# Reshaping a nanobody against a bacterial protein, step by step

The target is a dephospho-CoA kinase/protein folding accessory domain-containing protein from Eubacteriales: MQGVERHKVRLLPHCEEWKEEFEEVKKQLKEIFGDNVNYIQHVGSTSISGIYAKPILDIAIVLKSFEDMNIEGMKKAGYDYCGTQNNKKNRYLFVLRGEGEISLRHIHCYESNNVDFYFVTRFRDFLNEHKEYAKEYSDLKISLAKQYPDDRNTYTDKKESFVRMIYQKIDSGKYKGDIIK

The starting binder is a nanobody: QVQLQESGGGLVQAGGSLRLSCAASGGTSRIYTMGWFRQAPGKEREFVAASVWILGKTYYADSVRGRFTISRDNAKNTVYLEMNSLKPEDTAVYYCAATATPGGNPPEPEDYDFWGQGTQVTVSS

Predicted starting complex, target first:
């Protein structure tokens, strides 16, 4: 991963090597967490072909139990353990950093009852199947990155209405991935 | 701002049935998860059931699985809890909860943004 400085916004065109890095990290995560793993998926904008993305690898992992979570194995692999997100005890973040506070990888850990995994994978799949919406998302991100290059929080907040619109499209039955049976 | 209104509580004999409903109104946000929690006197609030609309998934506490059924009318932003084979231990105040945030953990009360005032269910022996 090329990485992004902490709190900054920088976008690159889609890079095919991002999927290759995901597959390598997936193998590493399986070794670290072992039988505690339910799912490991490439998520976020780097998992959507043909669009601009922050060059940070986002991975969603669902664990059977957080009580058996191998935090020390992740630290030994070079990850910073960032604890719970927004004081929610059922999801954790690990970050791999390069030199100078550059973020390279975000590992989003979810408990088995957490549904974020299904929302993020449905969002990815929908945009990979609907190039017109993927382009709209890419153009929005490019515009926001120009306006807020040093304010990642505002950049993220301003994308929210687009994300909710996509979830409404999925909801209307227009997309039927692997939901329900 | 979203407001939740519960109804359908009351007194019922053991082995009987009740149907709770909770309607969400106000605000323009999509409600992604609606659920039920309950609190008996002197006990902590516990999860009962939840419905995650986009996934078509339902969640139940082990103590109610097979006896309670959660269903949702998306057109009305309303969730229902059909409670069958009621037992005295089901006596509690039942609270409706909802979130407009995609994702989360449906059994976790801190993942819900909006709460109803509660409705009393009393099951007599």
């Amino acid at each position: 991963m090329q990485g992004v400085e902490r709190h900054k916004v920088r976008l690159l065109p889609h890079c095919e090597e991002w999927k290759e890095e995901f597959e390598e990290v997936k193998k590493q995560l399986k070794e670290i967490f072992g039988d505690n793993v339910n799912y490991i998926q490439h998520v976020g904008s780097t998992s959507i072909s043909g669009i601009y993305a922050k060059p940070i690898l986002d991975i969603a992992i669902v664990l059977k139990s957080f009580e058996d979570m191998n935090i020390e194995g992740m630290k030994k692999a070079g990850y910073d353990y960032c604890g719970t997100q927004n004081n929610k005890k059922n999801r954790y973040l690990f970050v791999l950093r390069g030199e100078g506070e550059i973020s390279l990888r975000h590992i989003h850990c979810y408990e088995s009852n957490n549904v974020d995994f299904y929302f993020v994978t449905r969002f990815r799949d929908f945009l990979n199947e609907h190039k017109e919406y993927a382009k709209e998302y890419s153009d929005l991100k490019i515009s926001l990155a120009k306006q807020y290059p040093d304010d990642r929080n505002t950049y993220t907040d301003k994308k929210e209405s687009f994300v909710r619109m996509i979830y409404q499209k999925i909801d209307s039955g227009k997309y039927k991935g692997d939901i329900i049976k | 701002q979203v407001q939740l209104q519960e109804s359908g509580g009351g007194l019922v004999q053991a082995g009987g049935s009740l149907r709770l409903s909770c309607a969400a109104s106000g605000g323009t946000s999509r409600i992604y998860t609606m659920g039920w929690f309950r609190q008996a006197p002197g006990k902590e609030r516990e999860f009962v059931a939840a419905s995650v609309w986009i996934l078509g998934k339902t969640y139940y506490a082990d103590s109610v699985r097979g006896r309670f059924t959660i269903s949702r009318d998306n057109a009305k932003n309303t969730v229902y809890l059909e409670m069958n084979s009621l037992k005295p231990e089901d006596t509690a105040v039942y609270y409706c909860a909802a979130t407009a945030t995609p994702g989360g953990n449906p059994p976790e009360p801190e993942d819900y943004d909006f709460w109803g005032q509660g409705t009393q269910v009393t099951v007599s022996s």

Residues are numbered sequentially along each chain, without an antibody scheme. On the target, the site has a helical face carrying Val115, Tyr118, Phe119, Tyr167 and Ile170, bordered by Asp116, Arg122, Arg164, Gln168 and Asp171. Beside it lie polar loop residues, including Glu111, Asn113 and Asn114.

Every structure and every change in binding here comes from a computer model, and none is measured. Each step alters the parent, meaning the best design so far.

## 1. P102K and G103L

We begin with P102K and G103L in CDR3, and predicted affinity decreases sharply. In the parent, Pro102 rests against the target's Phe119 and Tyr167, while Gly103 only grazes the surface. The variant cannot be placed reliably, but a charged, flexible lysine is plausibly a poor substitute beside those rings. We keep the parent.

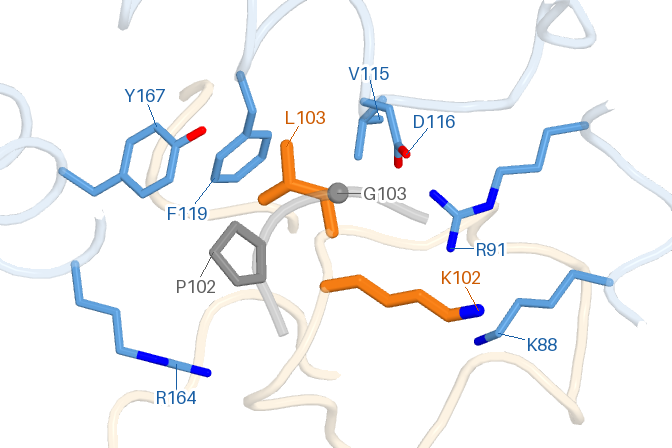
P102K and G103L, laid onto the parent's pose near target Phe119 and Tyr167, with old side chains gray, new ones orange and target residues blue. Throughout, dashed lines are the polar contacts of just the one model drawn; the text goes by what most predictions agree on, which may be fewer bonds.

## 2. R30Y, Y32G, I54L and Y59D

Together, R30Y, Y32G, I54L and Y59D give a poorer predicted binder, so we drop them. The parent's Arg30 pairs with target Asp171, its Tyr32 and Ile54 cover target Phe119 and Tyr167, and its Tyr59 meets target Val115. No dependable pose emerges, though losing two aromatic side chains could leave this hydrophobic face exposed.

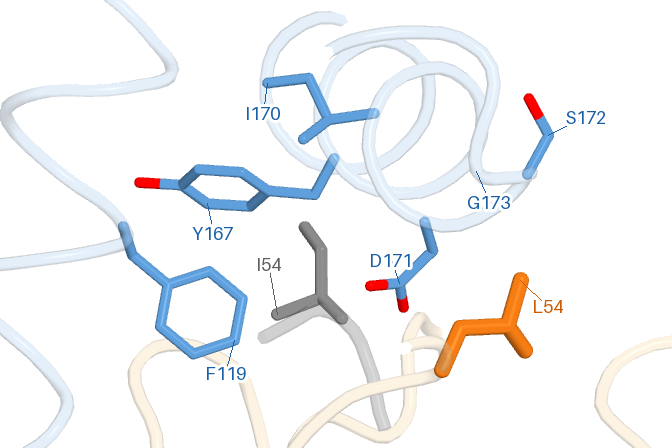
I54L beside target Phe119, Tyr167, Ile170 and Asp171.

## 3. G104F and N105Y

With G104F and N105Y, the modelled interface deteriorates badly. The binder's Gly104 hydrogen-bonds through its backbone to target Val115 and Asp116, and its Asn105 bonds to target Glu111. The new arrangement is uncertain; two large rings may simply crowd this close polar fit. The parent stays.

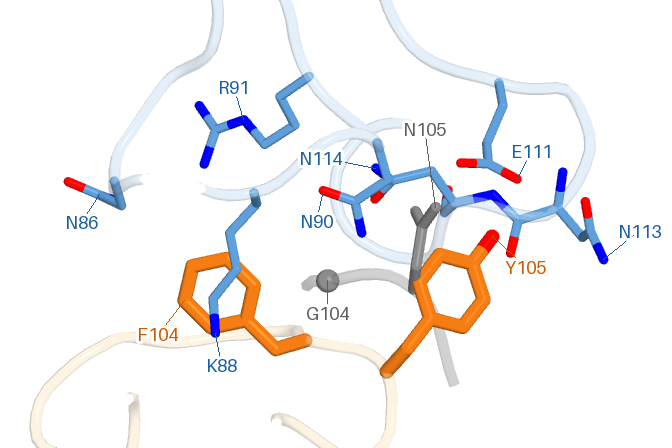
G104F and N105Y near target Asn90, Glu111, Asn113 and Asn114.

## 4. A100V and N105D

The pair A100V and N105D is expected to hurt a great deal and is discarded. The binder's Ala100 has no lasting contact to lose. Aspartate at 105, however, cannot donate a side-chain hydrogen bond and would face the negative charge of target Glu111. Without a trustworthy pose, that remains an inference.

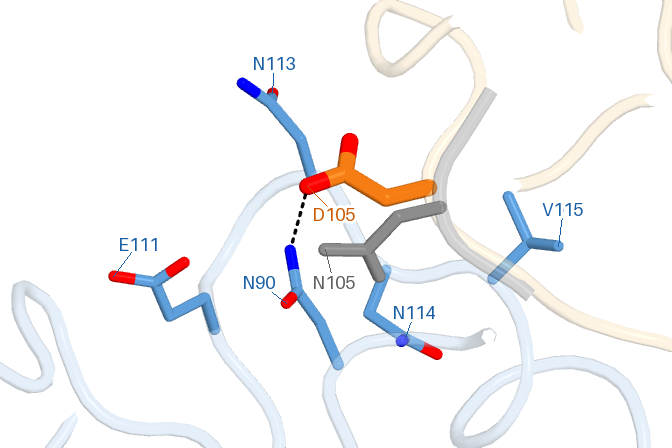
N105D near target Glu111, Asn113 and Asn114.

## 5. K57E, Y59A, P106Y and E108D

Combining K57E, Y59A, P106Y and E108D is predicted to weaken binding greatly. In the parent, Lys57 lies on target Tyr118, Tyr59 and Pro106 touch target Val115, and Glu108 pairs with target Lys89. All of these are disturbed at once and the variant's position is unresolved, so we reject it without singling out a cause.

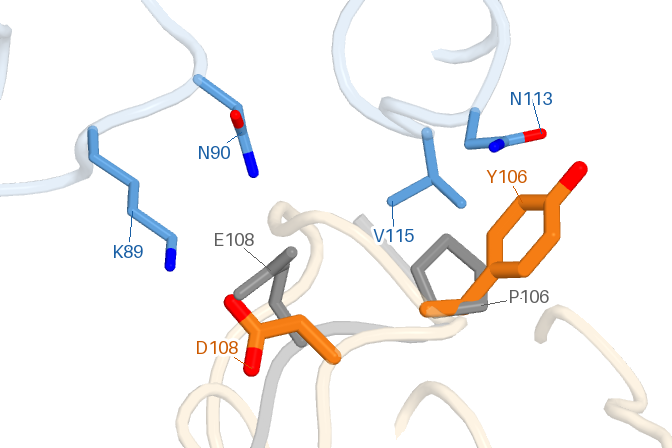
P106Y and E108D near target Lys89, Asn113 and Val115.

## 6. R30S, G104V, E108Y and D111N

Predicted affinity decreases with R30S, G104V, E108Y and D111N, and the parent stands. The binder gives up the charges that pair with target Asp171, Lys89 and Lys88, and gains a branched side chain at the closely held Gly104. Either could matter, but the model settles on no clear pose.

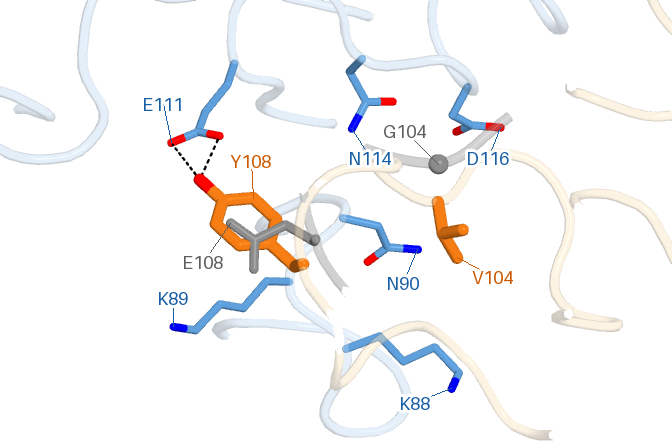
G104V and E108Y near target Lys89, Asn114 and Asp116.

## 7. G56D and G104N

The variant with G56D and G104N is a much poorer predicted binder, also without a reliable pose, and is set aside. The binder's Gly56 makes no regular contact, whereas Gly104 bonds to target Val115 and Asp116. Aromatic, branched and polar replacements at 104 have now all accompanied losses, suggesting little room there, although none is tested alone.

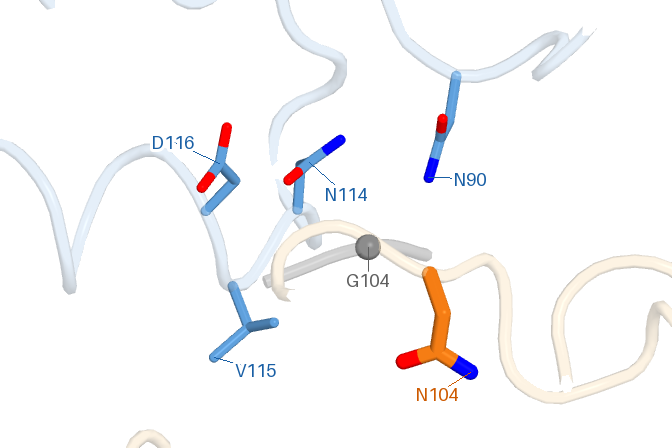
G104N near target Asn114, Val115 and Asp116.

## 8. R30L and A100S

With R30L and A100S, the modelled interface improves, giving us a new parent. Leu30 trades the salt bridge to target Asp171 for packing against Gln168, and Ser100 brushes target Arg164. Meanwhile, the binder's Arg72 pairs with Asp171 and its Leu55 reaches target Arg122. The gain may come from added packing while Asp171 still has a partner.

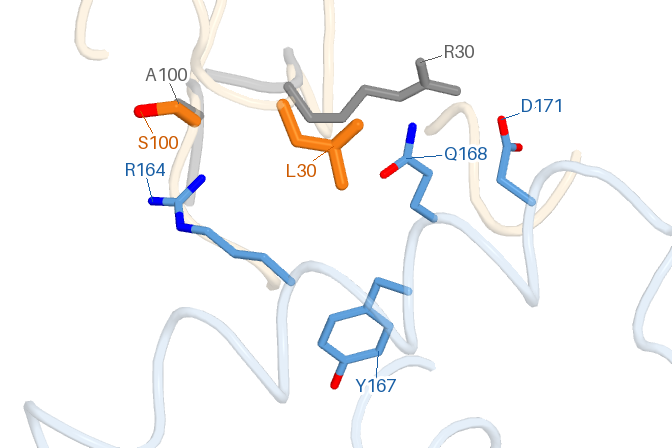
R30L and A100S near target Arg164, Gln168 and Asp171.

## 9. W53L and S100D

Adding W53L and S100D is predicted to strengthen binding, and both carry forward. The binder's residue 53 only skims target Asp171 before and after, so the large ring seems dispensable. Asp100 now hydrogen-bonds through its backbone to target Arg164. Its negative charge may also suit that neighbor, though no salt bridge appears.

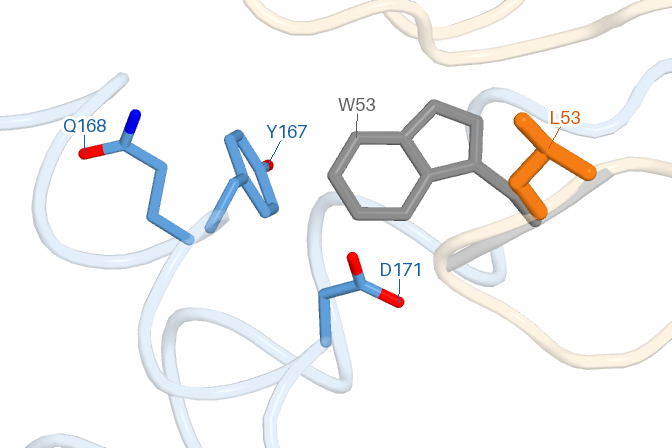
W53L near target Tyr167, Gln168 and Asp171.

## 10. Y32E and L53H

After Y32E and L53H, predicted affinity decreases steeply, so we keep the parent. The binder's Leu53 is marginal to the interface, but its Tyr32 lies against target Phe119 and Tyr167. The variant has no convincing pose. As with glycine earlier, removing the ring at 32 is a likely cost, here compounded by a charge beside hydrophobic surface.

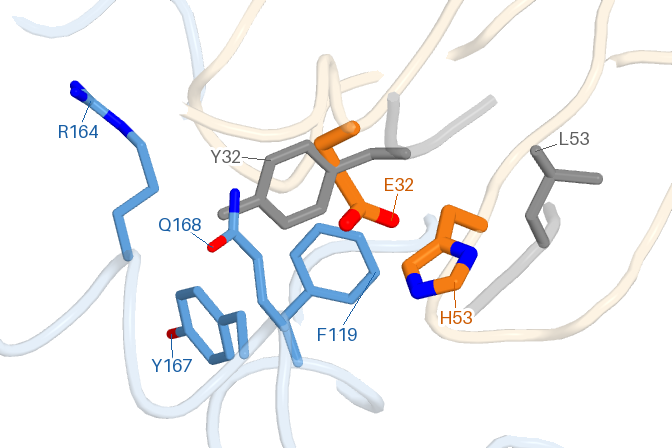
Y32E and L53H near target Phe119, Arg164 and Tyr167.

## 11. I54F and K57Y

The replacements I54F and K57Y are expected to hurt severely and are not kept. The parent's Ile54 sits against target Phe119, Tyr167 and Asp171, and its Lys57 against Tyr118. Aromatic residues might seem natural partners for these rings, yet the model cannot place the variant with confidence. Perhaps the added bulk does not fit.

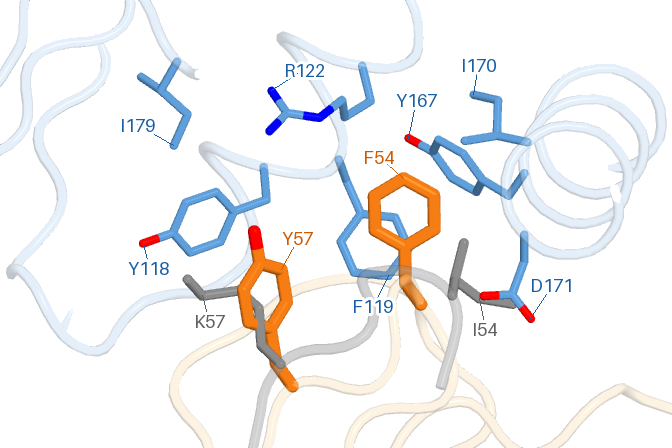
I54F and K57Y near target Tyr118, Phe119 and Tyr167.

## 12. L30G and G103K

The modelled interface deteriorates markedly with L30G and G103K, and the parent remains. The binder's Leu30 leans on target Tyr167 and Gln168, whereas glycine hardly reaches Gln168. Lys103 only grazes the target, as glycine does, and the binder's Arg72 loses its bridge to Asp171. The contacts point toward position 30, without isolating it.

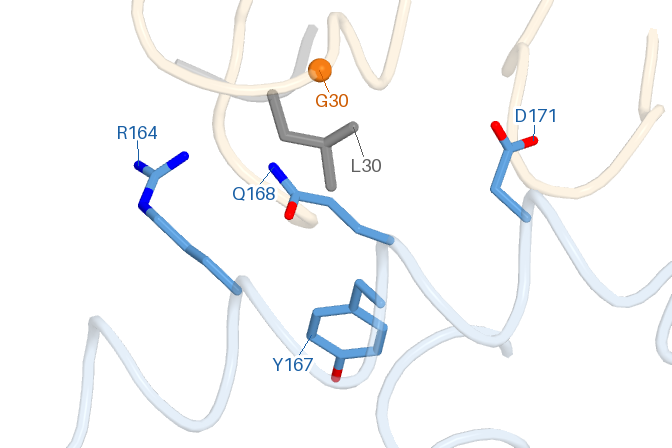
L30G near target Tyr167, Gln168 and Asp171.

## 13. L55V and G103R

With L55V and G103R we get a better predicted binder, which becomes the parent. Val55 preserves the packing on target Tyr118 and Phe119, and Arg103 now lies against target Asp116. The binder's Leu30 reaches target Asp171, and its Tyr59 touches target Asn113 and bonds to that residue's backbone. The Arg72 bridge disappears here too, so it seems inessential.

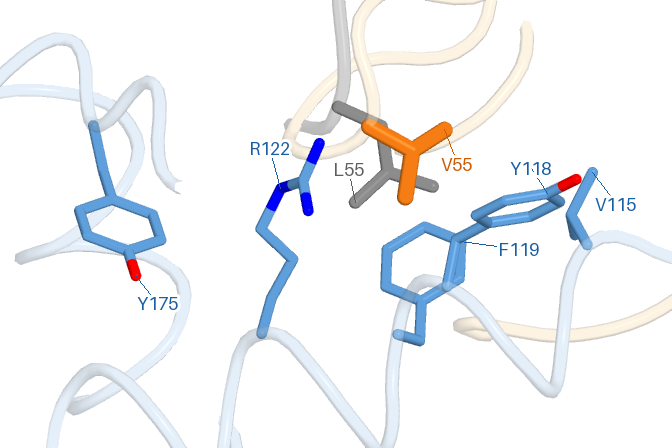
L55V near target Val115, Tyr118 and Phe119.

## 14. L53S, I54V, K57L and T101Q

Predicted affinity increases with L53S, I54V, K57L and T101Q, and we adopt all four. Val54 retains the contacts with target Phe119, Tyr167, Ile170 and Asp171, while its backbone hydrogen bond moves from Arg122 to Asp171. Leu57 offers target Tyr118 an uncharged partner. Ser53 and Gln101 touch only lightly, and the binder's Asn105 loses some packing on target Glu111. Compact aliphatic side chains may fit this face well, but the credit belongs to the group.

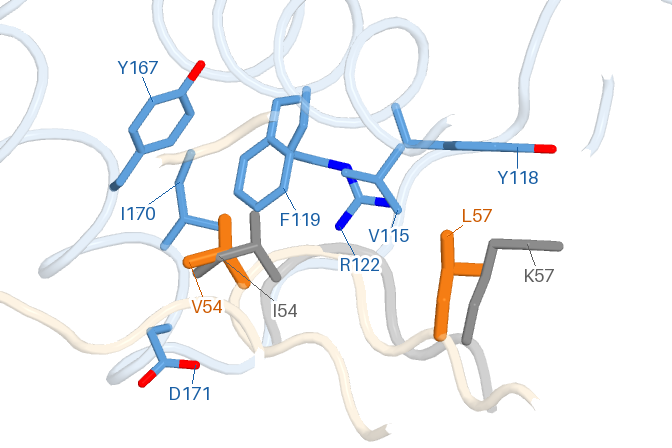
I54V and K57L near target Tyr118, Phe119, Tyr167 and Asp171.

## 15. P102G and N105D

The pair P102G and N105D is predicted to weaken binding, so the parent holds. Gly102 loses proline's contacts with target Phe119 and Tyr167. Asp105 still touches target Asn113 but loses the hydrogen bonds to Glu111 and Asn114. The binder gains a salt bridge from Arg103 to target Asp116 and a backbone bond from Leu30 to target Arg164, apparently too little to compensate.

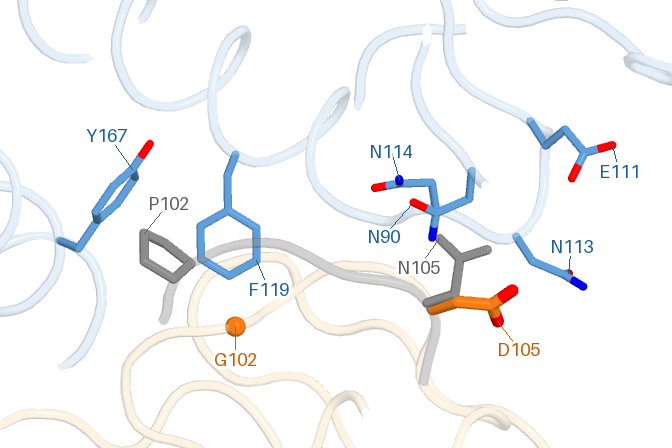
P102G and N105D near target Glu111, Asn114, Phe119 and Tyr167.

## What this target wants

The best design comes from step 14: QVQLQESGGGLVQAGGSLRLSCAASGGTSLIYTMGWFRQAPGKEREFVAASVSVVGLTYYADSVRGRFTISRDNAKNTVYLEMNSLKPEDTAVYYCAATDQPRGNPPEPEDYDFWGQGTQVTVSS

It carries R30L, W53S, I54V, L55V, K57L, A100D, T101Q and G103R, and is a far better predicted binder than the start, with a confidently modelled interface.

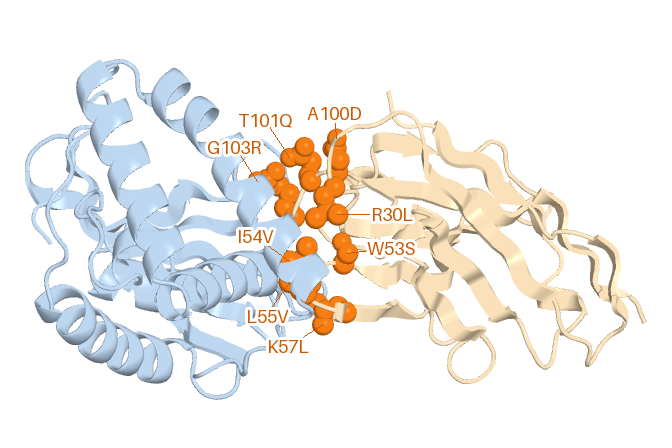
The final complex, with the target pale blue, the binder pale orange and side chains that differ from the start as orange spheres.

The predictions favor hydrophobic cover for the target's Tyr118, Phe119 and Tyr167. On the binder, that means Tyr32 and Pro102 against the latter two rings, supported by aliphatic residues at 30, 52, 54, 55 and 57. Position 53 can be small.

They also favor a precise polar fit: glycine at 104 for backbone bonds to target Val115 and Asp116, asparagine at 105 for target Glu111 and Asn114, and Tyr59 for the backbone of target Asn113. The binder's Pro106 and Pro107 add packing alongside, and its Asp100 backbone holds target Arg164. Salt bridges appear less important, and the binder's Arg103 even ends up near the like-charged target Arg91.

The modelled losses argue against any side chain at 104, aspartate or a large ring at 105, removing the rings at 32 or 102, glycine at 30, and aromatic bulk at 54 and 57 together. Because every step combines replacements, these preferences for individual positions remain inferences.